# Antibody Fv variants against PqqD

The target is PqqD, a protein of pyrroloquinoline quinone biosynthesis. The site combines strands, acidic loops and a partly hydrophobic helical face.

Target sequence: MKSKVNFDAAYIPSEDLVCREIEGELIIVPLVAGMGDIEDELFTLNETGRAVWAKLDGKKSLKAVTEELSAEYEAPPDEIKRDVIGLAEELLKRKMIVEASKK

Starting Fv: VH: QVQLVQSGAEVKKPGASVKVSCKASGYTFTNYYINWMRQAPGQGLEWMGWINPGNGDTTYADKFQGRVTFTLDTSISTAYMELSRLRSDDTAVYYCARRFGVPGFYSVNKLIWGQGTLVTVSS VL: DVVMTQSPLSLPVTLGQPASISCRSSQSYVGSGGFYFLHWYLQKPGQSPQLLIYLASFLKSGVPDRFSGSGSGTDFTLKISRVEAEDVGVYYCMQLRKLRYTFGQGTKLEIK

Predicted starting complex, target first:
Amino acid sequence: MKSKVNFDAAYIPSEDLVCREIEGELIIVPLVAGMGDIEDELFTLNETGRAVWAKLDGKKSLKAVTEELSAEYEAPPDEIKRDVIGLAEELLKRKMIVEASKK
Amino acid sequence: QVQLVQSGAEVKKPGASVKVSCKASGYTFTNYYINWMRQAPGQGLEWMGWINPGNGDTTYADKFQGRVTFTLDTSISTAYMELSRLRSDDTAVYYCARRFGVPGFYSVNKLIWGQGTLVTVSS
Amino acid sequence: DVVMTQSPLSLPVTLGQPASISCRSSQSYVGSGGFYFLHWYLQKPGQSPQLLIYLASFLKSGVPDRFSGSGSGTDFTLKISRVEAEDVGVYYCMQLRKLRYTFGQGTKLEIK
Repeated sequence: MKSKVNFDAAYIPSEDLVCREIEGELIIVPLVAGMGDIEDELFTLNETGRAVWAKLDGKKSLKAVTEELSAEYEAPPDEIKRDVIGLAEELLKRKMIVEASKK
Repeated sequence: QVQLVQSGAEVKKPGASVKVSCKASGYTFTNYYINWMRQAPGQGLEWMGWINPGNGDTTYADKFQGRVTFTLDTSISTAYMELSRLRSDDTAVYYCARRFGVPGFYSVNKLIWGQGTLVTVSS
Repeated sequence: DVVMTQSPLSLPVTLGQPASISCRSSQSYVGSGGFYFLHWYLQKPGQSPQLLIYLASFLKSGVPDRFSGSGSGTDFTLKISRVEAEDVGVYYCMQLRKLRYTFGQGTKLEIK
């Protein structure tokens, strides 16, 4: 079963990782064991992935993130939504983002 | 399910050309670069370059520049690698591969590979 | 293109003894915070390559701690403190830079 995201929820990067930039890509470096998938793959965010990542502030929902990116890139909202959800699900599965608390 | 299926083995003489196909399925072909690599018998992997199916851009490793051409037929989700002026040391298994991941978020170290195509160059 | 040169290319080792493999890159490749983007792989007989060490010195989860990686600039080293029979195979260093893959030639580790 895939980890599903809530499109109406806000997400924020985990405090248990750091990011390192080289030549326009962002390498995600976990600070704790067990972060990432079963195979412990090392992952990067390219320019597009970084744009999504930069908007994950624990306040904007994935819906709001999608709307902002659709406007900024002048791209179809359905395509942006698909990419945002796909990316967020992979990050959530690997514990690289968490759903923001609603208290 | 993501799959890359390559054309069959070929035997060529020195000086000839070979064209290997790589048919993709299970994903949006235009969203992922296709890498070409080879491995000669008893040797390590060599990266030959990539093609971007979204716009047709190519990059070739310096060793193969001028001898290799990557092309596409996006209507059938297929990439091609053509290597010309073959020499005996071009005998190898040739692979297409794409990075594991989703748009924007890619593995550094994991690839999804085709099954390989043996090209034998002998006189 | 970046060239990566491994030495030795053949490494016969007695069980229980240490082993050391070097990789030299023709160009330095370092990101913010000083991480070197060089990775080590092992291809065991009859298997696909598997990641051992990433960013020069971080062990992949599940890799025994007798393996270690070090280095900076253009010079990198993989060490095995005590070689075991399961360590047989071909060791590669690798970089992915600007979407270009570069591999070392490989170092074949054998038990003598």

Numbering is sequential along each chain. All structures and binding effects are computational predictions, not measurements.

In the starting model, CDR-H3 pairs its backbone with target Leu42, Thr44 and Asn46, and sets VH Phe105 among target Phe43, Leu45, Leu87 and Leu91. VL meets target Arg20 to Glu23, Ile27, and the loop around Asp40.

1. VH p.Gly104Met is predicted to weaken binding. The glycine forms a main-chain hydrogen bond with target Asn46, whereas the methionine variant has no reliable bound model. A side chain here may crowd the target or disfavor the backbone shape that allows this bond.

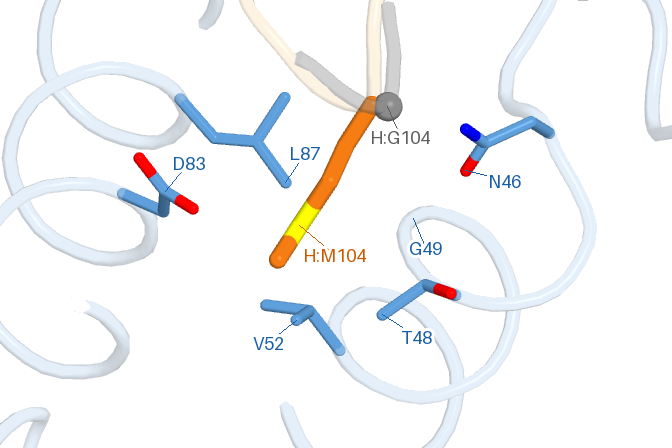
VH p.Gly104Met, with the old residue in gray, the new one in orange, and target residues including Asn46, Gly49 and Leu87 in blue. These views use one predicted model apiece and draw its polar contacts as dashes; the description keeps to bonds found in a majority of the models.

2. With VL p.Leu55Trp, the modelled interaction suffers. The CDR-L2 leucine rests against target Leu42, and the tryptophan variant cannot be placed with confidence. The rigid indole is plausibly too large for this space. The start remains the running best.

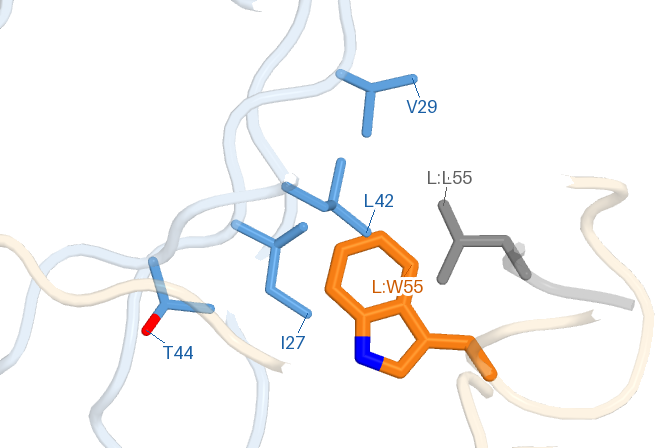
VL p.Leu55Trp with target Ile27, Val29, Leu42 and Thr44.

3. After VL p.Val30Thr, the binder is expected to show a large gain in affinity. The CDR-L1 valine only grazes target Ile22, while threonine, similar in size but polar, hydrogen-bonds through its backbone to target Glu23. Elsewhere, VH Phe100 gains packing with target Glu90 and Arg94, and VH Tyr106 bonds to target Glu25, although VL Ser61 loses its packing against target Asp40. These scattered changes suggest that the whole Fv seats better. This variant becomes the running best.

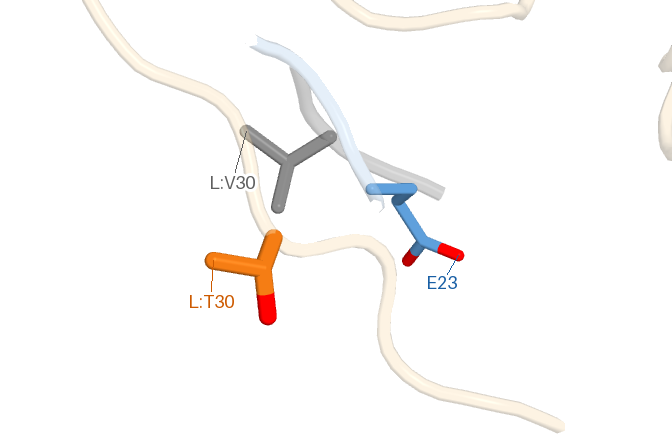
VL p.Val30Thr with target Glu23, the old binder laid onto the new pose.

4. Within VH, p.Pro103Asn/p.Gly104Thr greatly decreases predicted affinity. In the running best, the proline lies against target Asp83 and the glycine bonds to the backbone of target Asn46. The variant yields no dependable pose. Proline and glycine together may define the turn at the CDR-H3 tip, but the effects of the two substitutions cannot be separated.

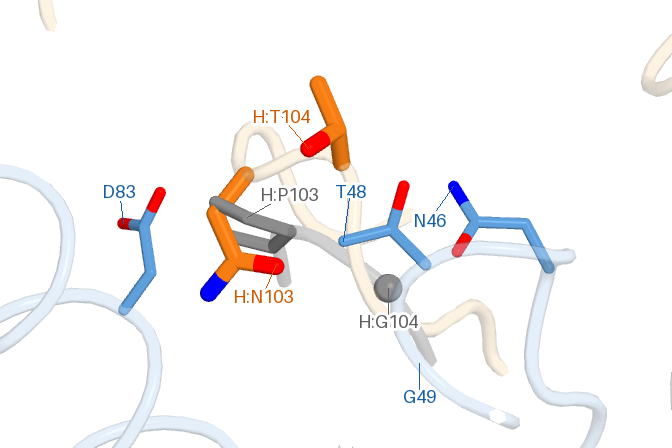
VH p.Pro103Asn/p.Gly104Thr with target Asn46, Thr48, Gly49 and Asp83.

5. Once VH p.Phe100Trp/p.Tyr106Asp is made, the computed interaction is severely undermined. The phenylalanine contacts target Phe43, Glu90 and Arg94, and the tyrosine both packs against and hydrogen-bonds to target Glu25 and Thr44. No trustworthy complex emerges for the variant. Aspartate could repel target Glu25 and tryptophan could crowd the helix, so either may contribute.

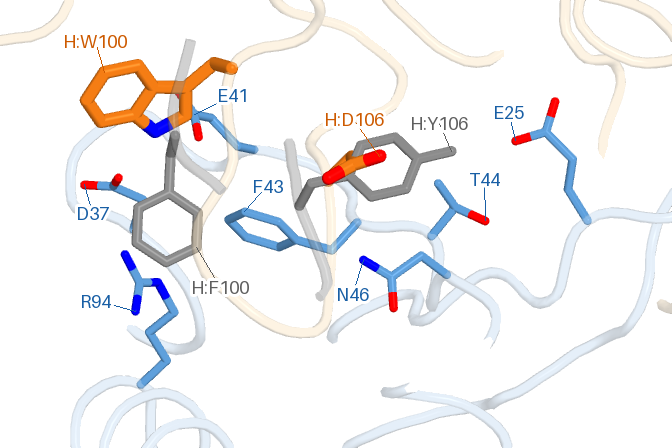
VH p.Phe100Trp/p.Tyr106Asp with target residues including Glu25, Phe43, Thr44 and Arg94.

6. VL p.Tyr36Phe/p.Ser61Asn hardly moves predicted binding. Either ring at VL position 36 only brushes target Ile22. At VL position 61, asparagine keeps the backbone hydrogen bond to target Asp40 but loses the one made by serine's side chain. Neither hydroxyl appears essential, and the pair is not carried forward.

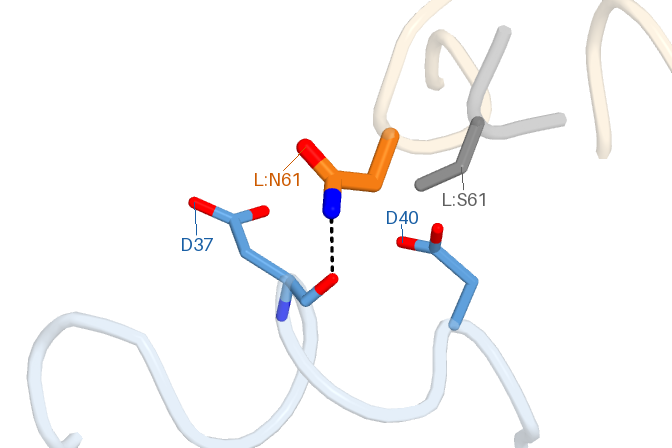
VL p.Ser61Asn with target Asp37 and Asp40.

7. VL p.Tyr29Asn is predicted to weaken binding sharply. Tyrosine leans on target Glu23, whereas asparagine finds no lasting contact. VH Phe100 also loses target Glu90 and Arg94, and VH Tyr106 loses its bond to target Glu25. The ring may support the shape of CDR-L1 and, through it, the seating of both chains.

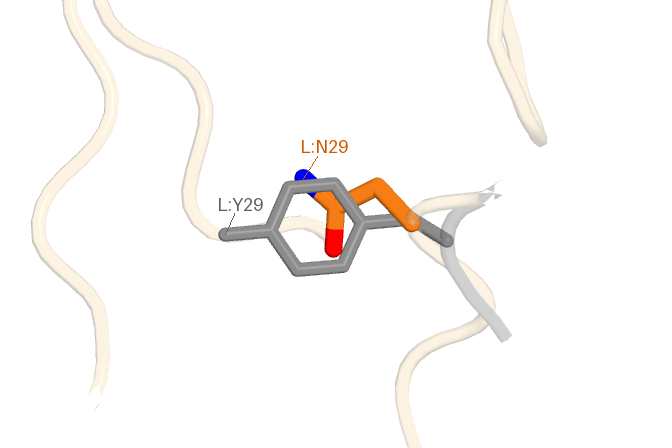
VL p.Tyr29Asn, the old binder laid onto the new pose, with no target residue near enough to draw.

8. With VH p.Lys110Arg/VL p.Leu55Gln, the modelled interaction suffers badly. Arginine trades lysine's salt bridge to target Glu39 for bridges to target Asp37 and Glu41. Glutamine still touches target Leu42, but brings a polar amide to a hydrophobic contact. VL Tyr36 picks up target Arg20 and Ile22, while VL Phe35 leaves target Arg20 and VH Tyr106 leaves target Glu25. The new salt bridges do not rescue the pair, and which substitution costs more is unresolved.

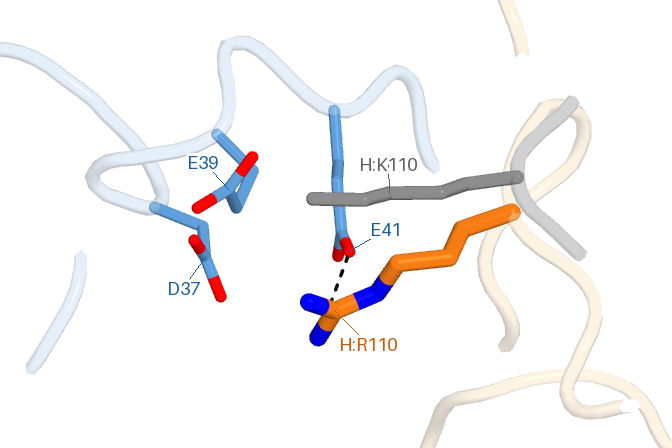
VH p.Lys110Arg with target Asp37, Glu39 and Glu41.

9. After VL p.Arg97Leu, the binder is expected to show a large loss in affinity. The CDR-L3 arginine forms a salt bridge with target Glu23. Leucine still touches that glutamate but cannot balance its charge, which probably explains much of the loss. VH Tyr106 also parts from target Glu25, and VL Tyr54 from target Asp40.

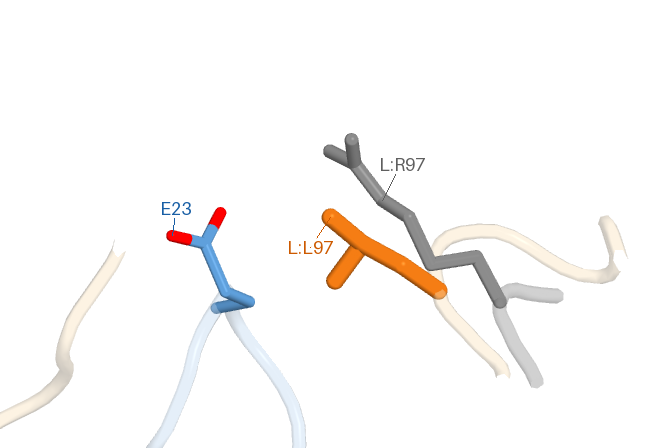
VL p.Arg97Leu with target Glu23.

10. Within VH, p.Gly104Pro greatly decreases computed affinity. Glycine's main-chain bond to target Asn46 gives way to a complex too uncertain to interpret. Proline lacks an amide hydrogen and restricts the backbone. Together with the methionine result, this suggests a need for glycine's small size or conformational freedom.

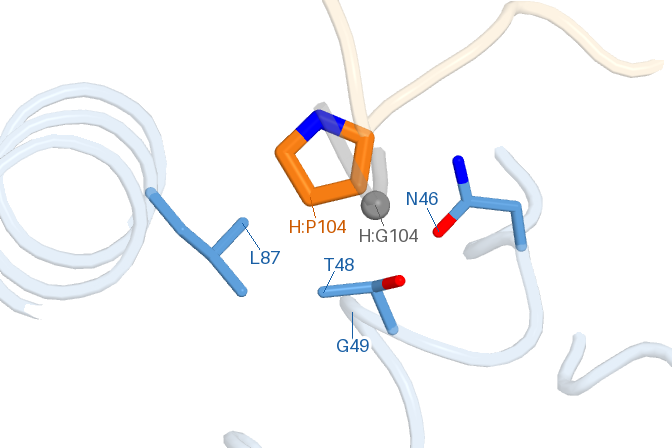
VH p.Gly104Pro with target Asn46, Thr48, Gly49 and Leu87.

11. Once VL p.Phe35Leu is made, the predicted interaction is strengthened. The CDR-L1 phenylalanine contacts target Arg20, Ile22 and Val29, and leucine keeps Arg20 and Ile22. The contacts alone do not explain the gain, though a smaller, more flexible side chain may fit this strand more easily. This variant becomes the running best.

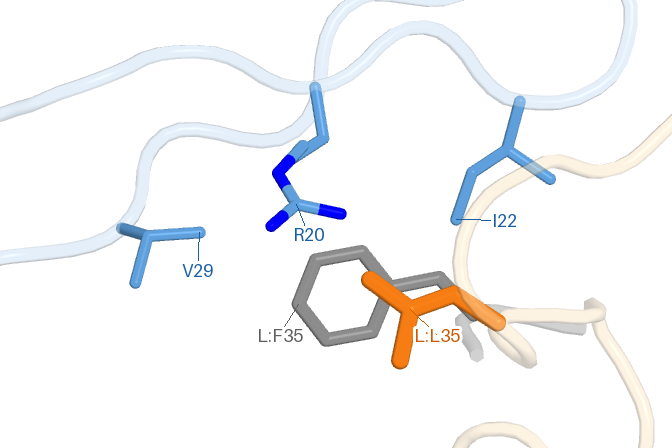
VL p.Phe35Leu with target Arg20, Ile22 and Val29.

12. VH p.Asn109Tyr/VL p.Tyr29Phe improves modelled binding. VH Tyr109 keeps asparagine's hydrogen bond to the target Asp40 backbone and its packing against target Leu42, but drops the bond to that leucine's backbone and the contact with target Glu41. VL Phe29 only skims target Glu23, against which VL Thr30 now packs. VH Ser107 loses contact with target Phe43, and VL Ser32 and Ser61 lose hydrogen bonds to target Glu21 and Asp40, respectively. The new tyrosine may cover the leucine better, but neither substitution is tested alone. Both enter the running best.

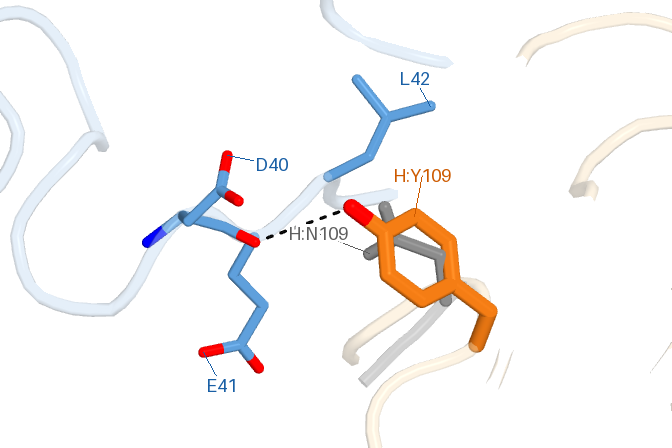
VH p.Asn109Tyr with target Asp40, Glu41 and Leu42.

13. VL p.Lys60Tyr leaves predicted binding about as it is. The CDR-L2 lysine scarcely reaches target Asp40, and tyrosine makes only glancing contact with target Glu39 and Asp40. VL Thr30 loses its packing against target Glu23. The substituted position seems peripheral, and lysine stays.

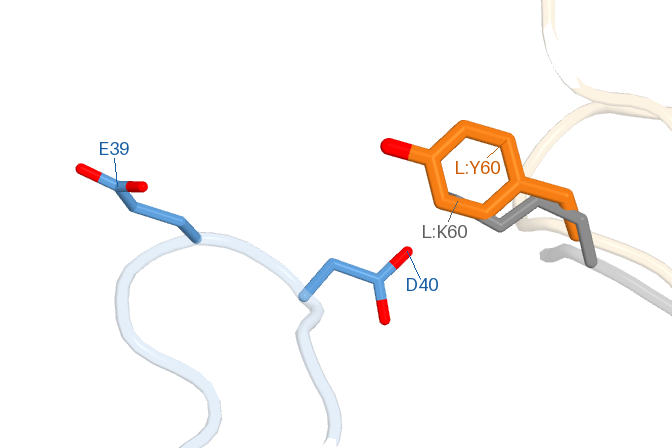
VL p.Lys60Tyr with target Glu39 and Asp40.

14. With VH p.Ser107Tyr, the computed interaction suffers heavily. Serine sits against target Glu41 and hydrogen-bonds to it, while the tyrosine variant has no reliable pose. Both neighbors in CDR-H3 pair with the target backbone, so a bulky ring between them may force the chains apart.

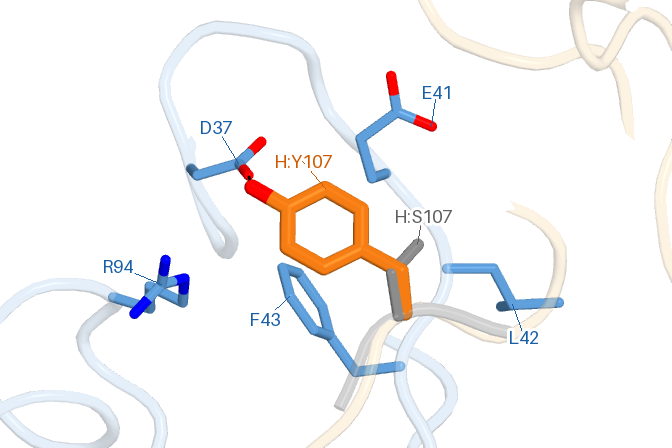
VH p.Ser107Tyr with target residues including Glu41, Phe43 and Arg94.

15. After VH p.Gly104Gln/p.Ser107His, the binder is expected to show a large loss in affinity. The original residues bond to target Asn46 and Glu41, respectively, and their replacements cannot be placed reliably. The result fits the apparent intolerance of larger residues at each position, without showing which matters more here.

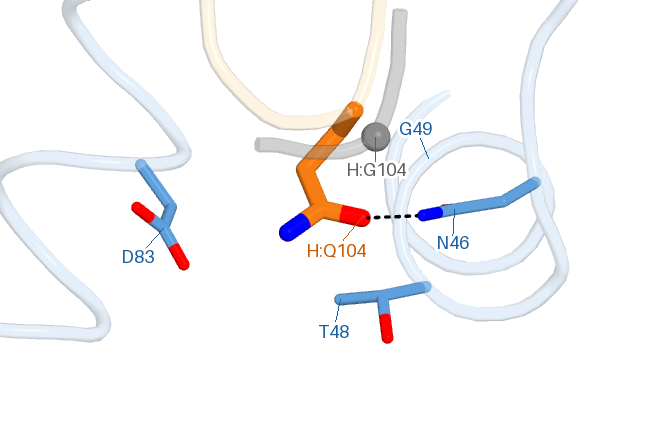
VH p.Gly104Gln with target Asn46, Thr48, Gly49 and Asp83.

16. Within VL, p.Leu35Val does not appreciably alter predicted affinity. Valine keeps leucine's contacts with target Arg20 and Ile22, and VL Ser32 gains a backbone hydrogen bond to that arginine. Either aliphatic side chain appears sufficient, and leucine is retained.

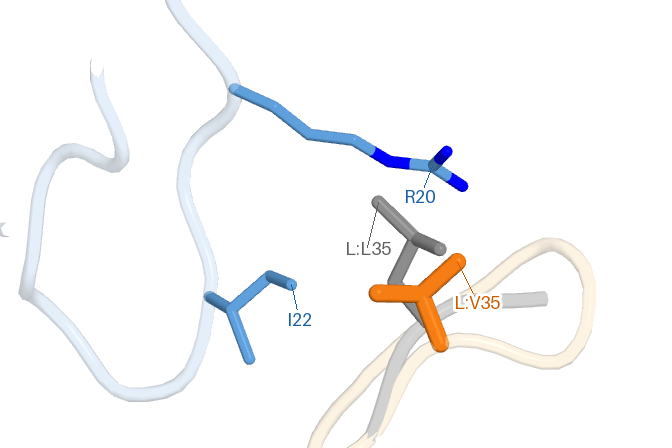
VL p.Leu35Val with target Arg20 and Ile22.

The overall best is variant 12, which carries VH p.Asn109Tyr and VL p.Tyr29Phe/p.Val30Thr/p.Phe35Leu. Its predicted binding is far better than that of the start, and its interface is modelled with confidence.

Final Fv: VH: QVQLVQSGAEVKKPGASVKVSCKASGYTFTNYYINWMRQAPGQGLEWMGWINPGNGDTTYADKFQGRVTFTLDTSISTAYMELSRLRSDDTAVYYCARRFGVPGFYSVYKLIWGQGTLVTVSS VL: DVVMTQSPLSLPVTLGQPASISCRSSQSFTGSGGLYFLHWYLQKPGQSPQLLIYLASFLKSGVPDRFSGSGSGTDFTLKISRVEAEDVGVYYCMQLRKLRYTFGQGTKLEIK

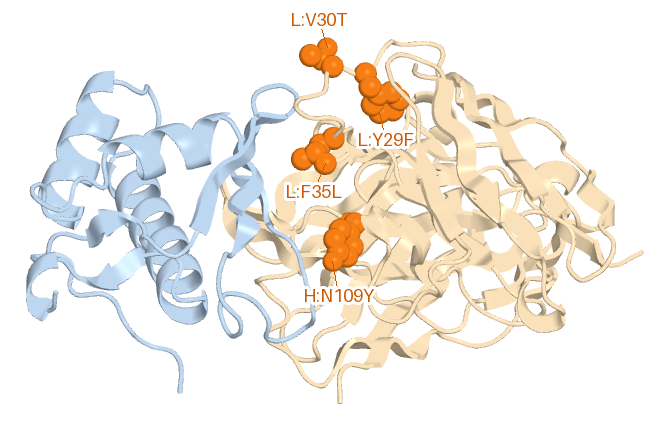
The final complex, with the target in pale blue, the binder in pale orange, and side chains that differ from the start as orange spheres.

Against PqqD, the predictions favor a CDR-H3 whose backbone pairs with target Asn46, Thr44 and Leu42 through VH Gly104, Tyr106 and Val108. They favor glycine at VH 104 and a small polar serine at VH 107. The best model also places VH Phe100 and Phe105 against target Phe43 and the helix, VH Tyr109 on target Leu42, and VH Lys110 at target Glu39, although no variant isolates these residues.

In VL, the predictions favor an aromatic ring at 29, threonine at 30, leucine or valine at 35, leucine at 55, and arginine at 97 to pair with target Glu23. VL 36, 60 and 61 tolerate the substitutions tried. The changes predicted to be worth avoiding are replacement of VH Gly104, added bulk at VH 107 or VL 55, loss of the ring at VL 29, and loss of the positive charge at VL 97.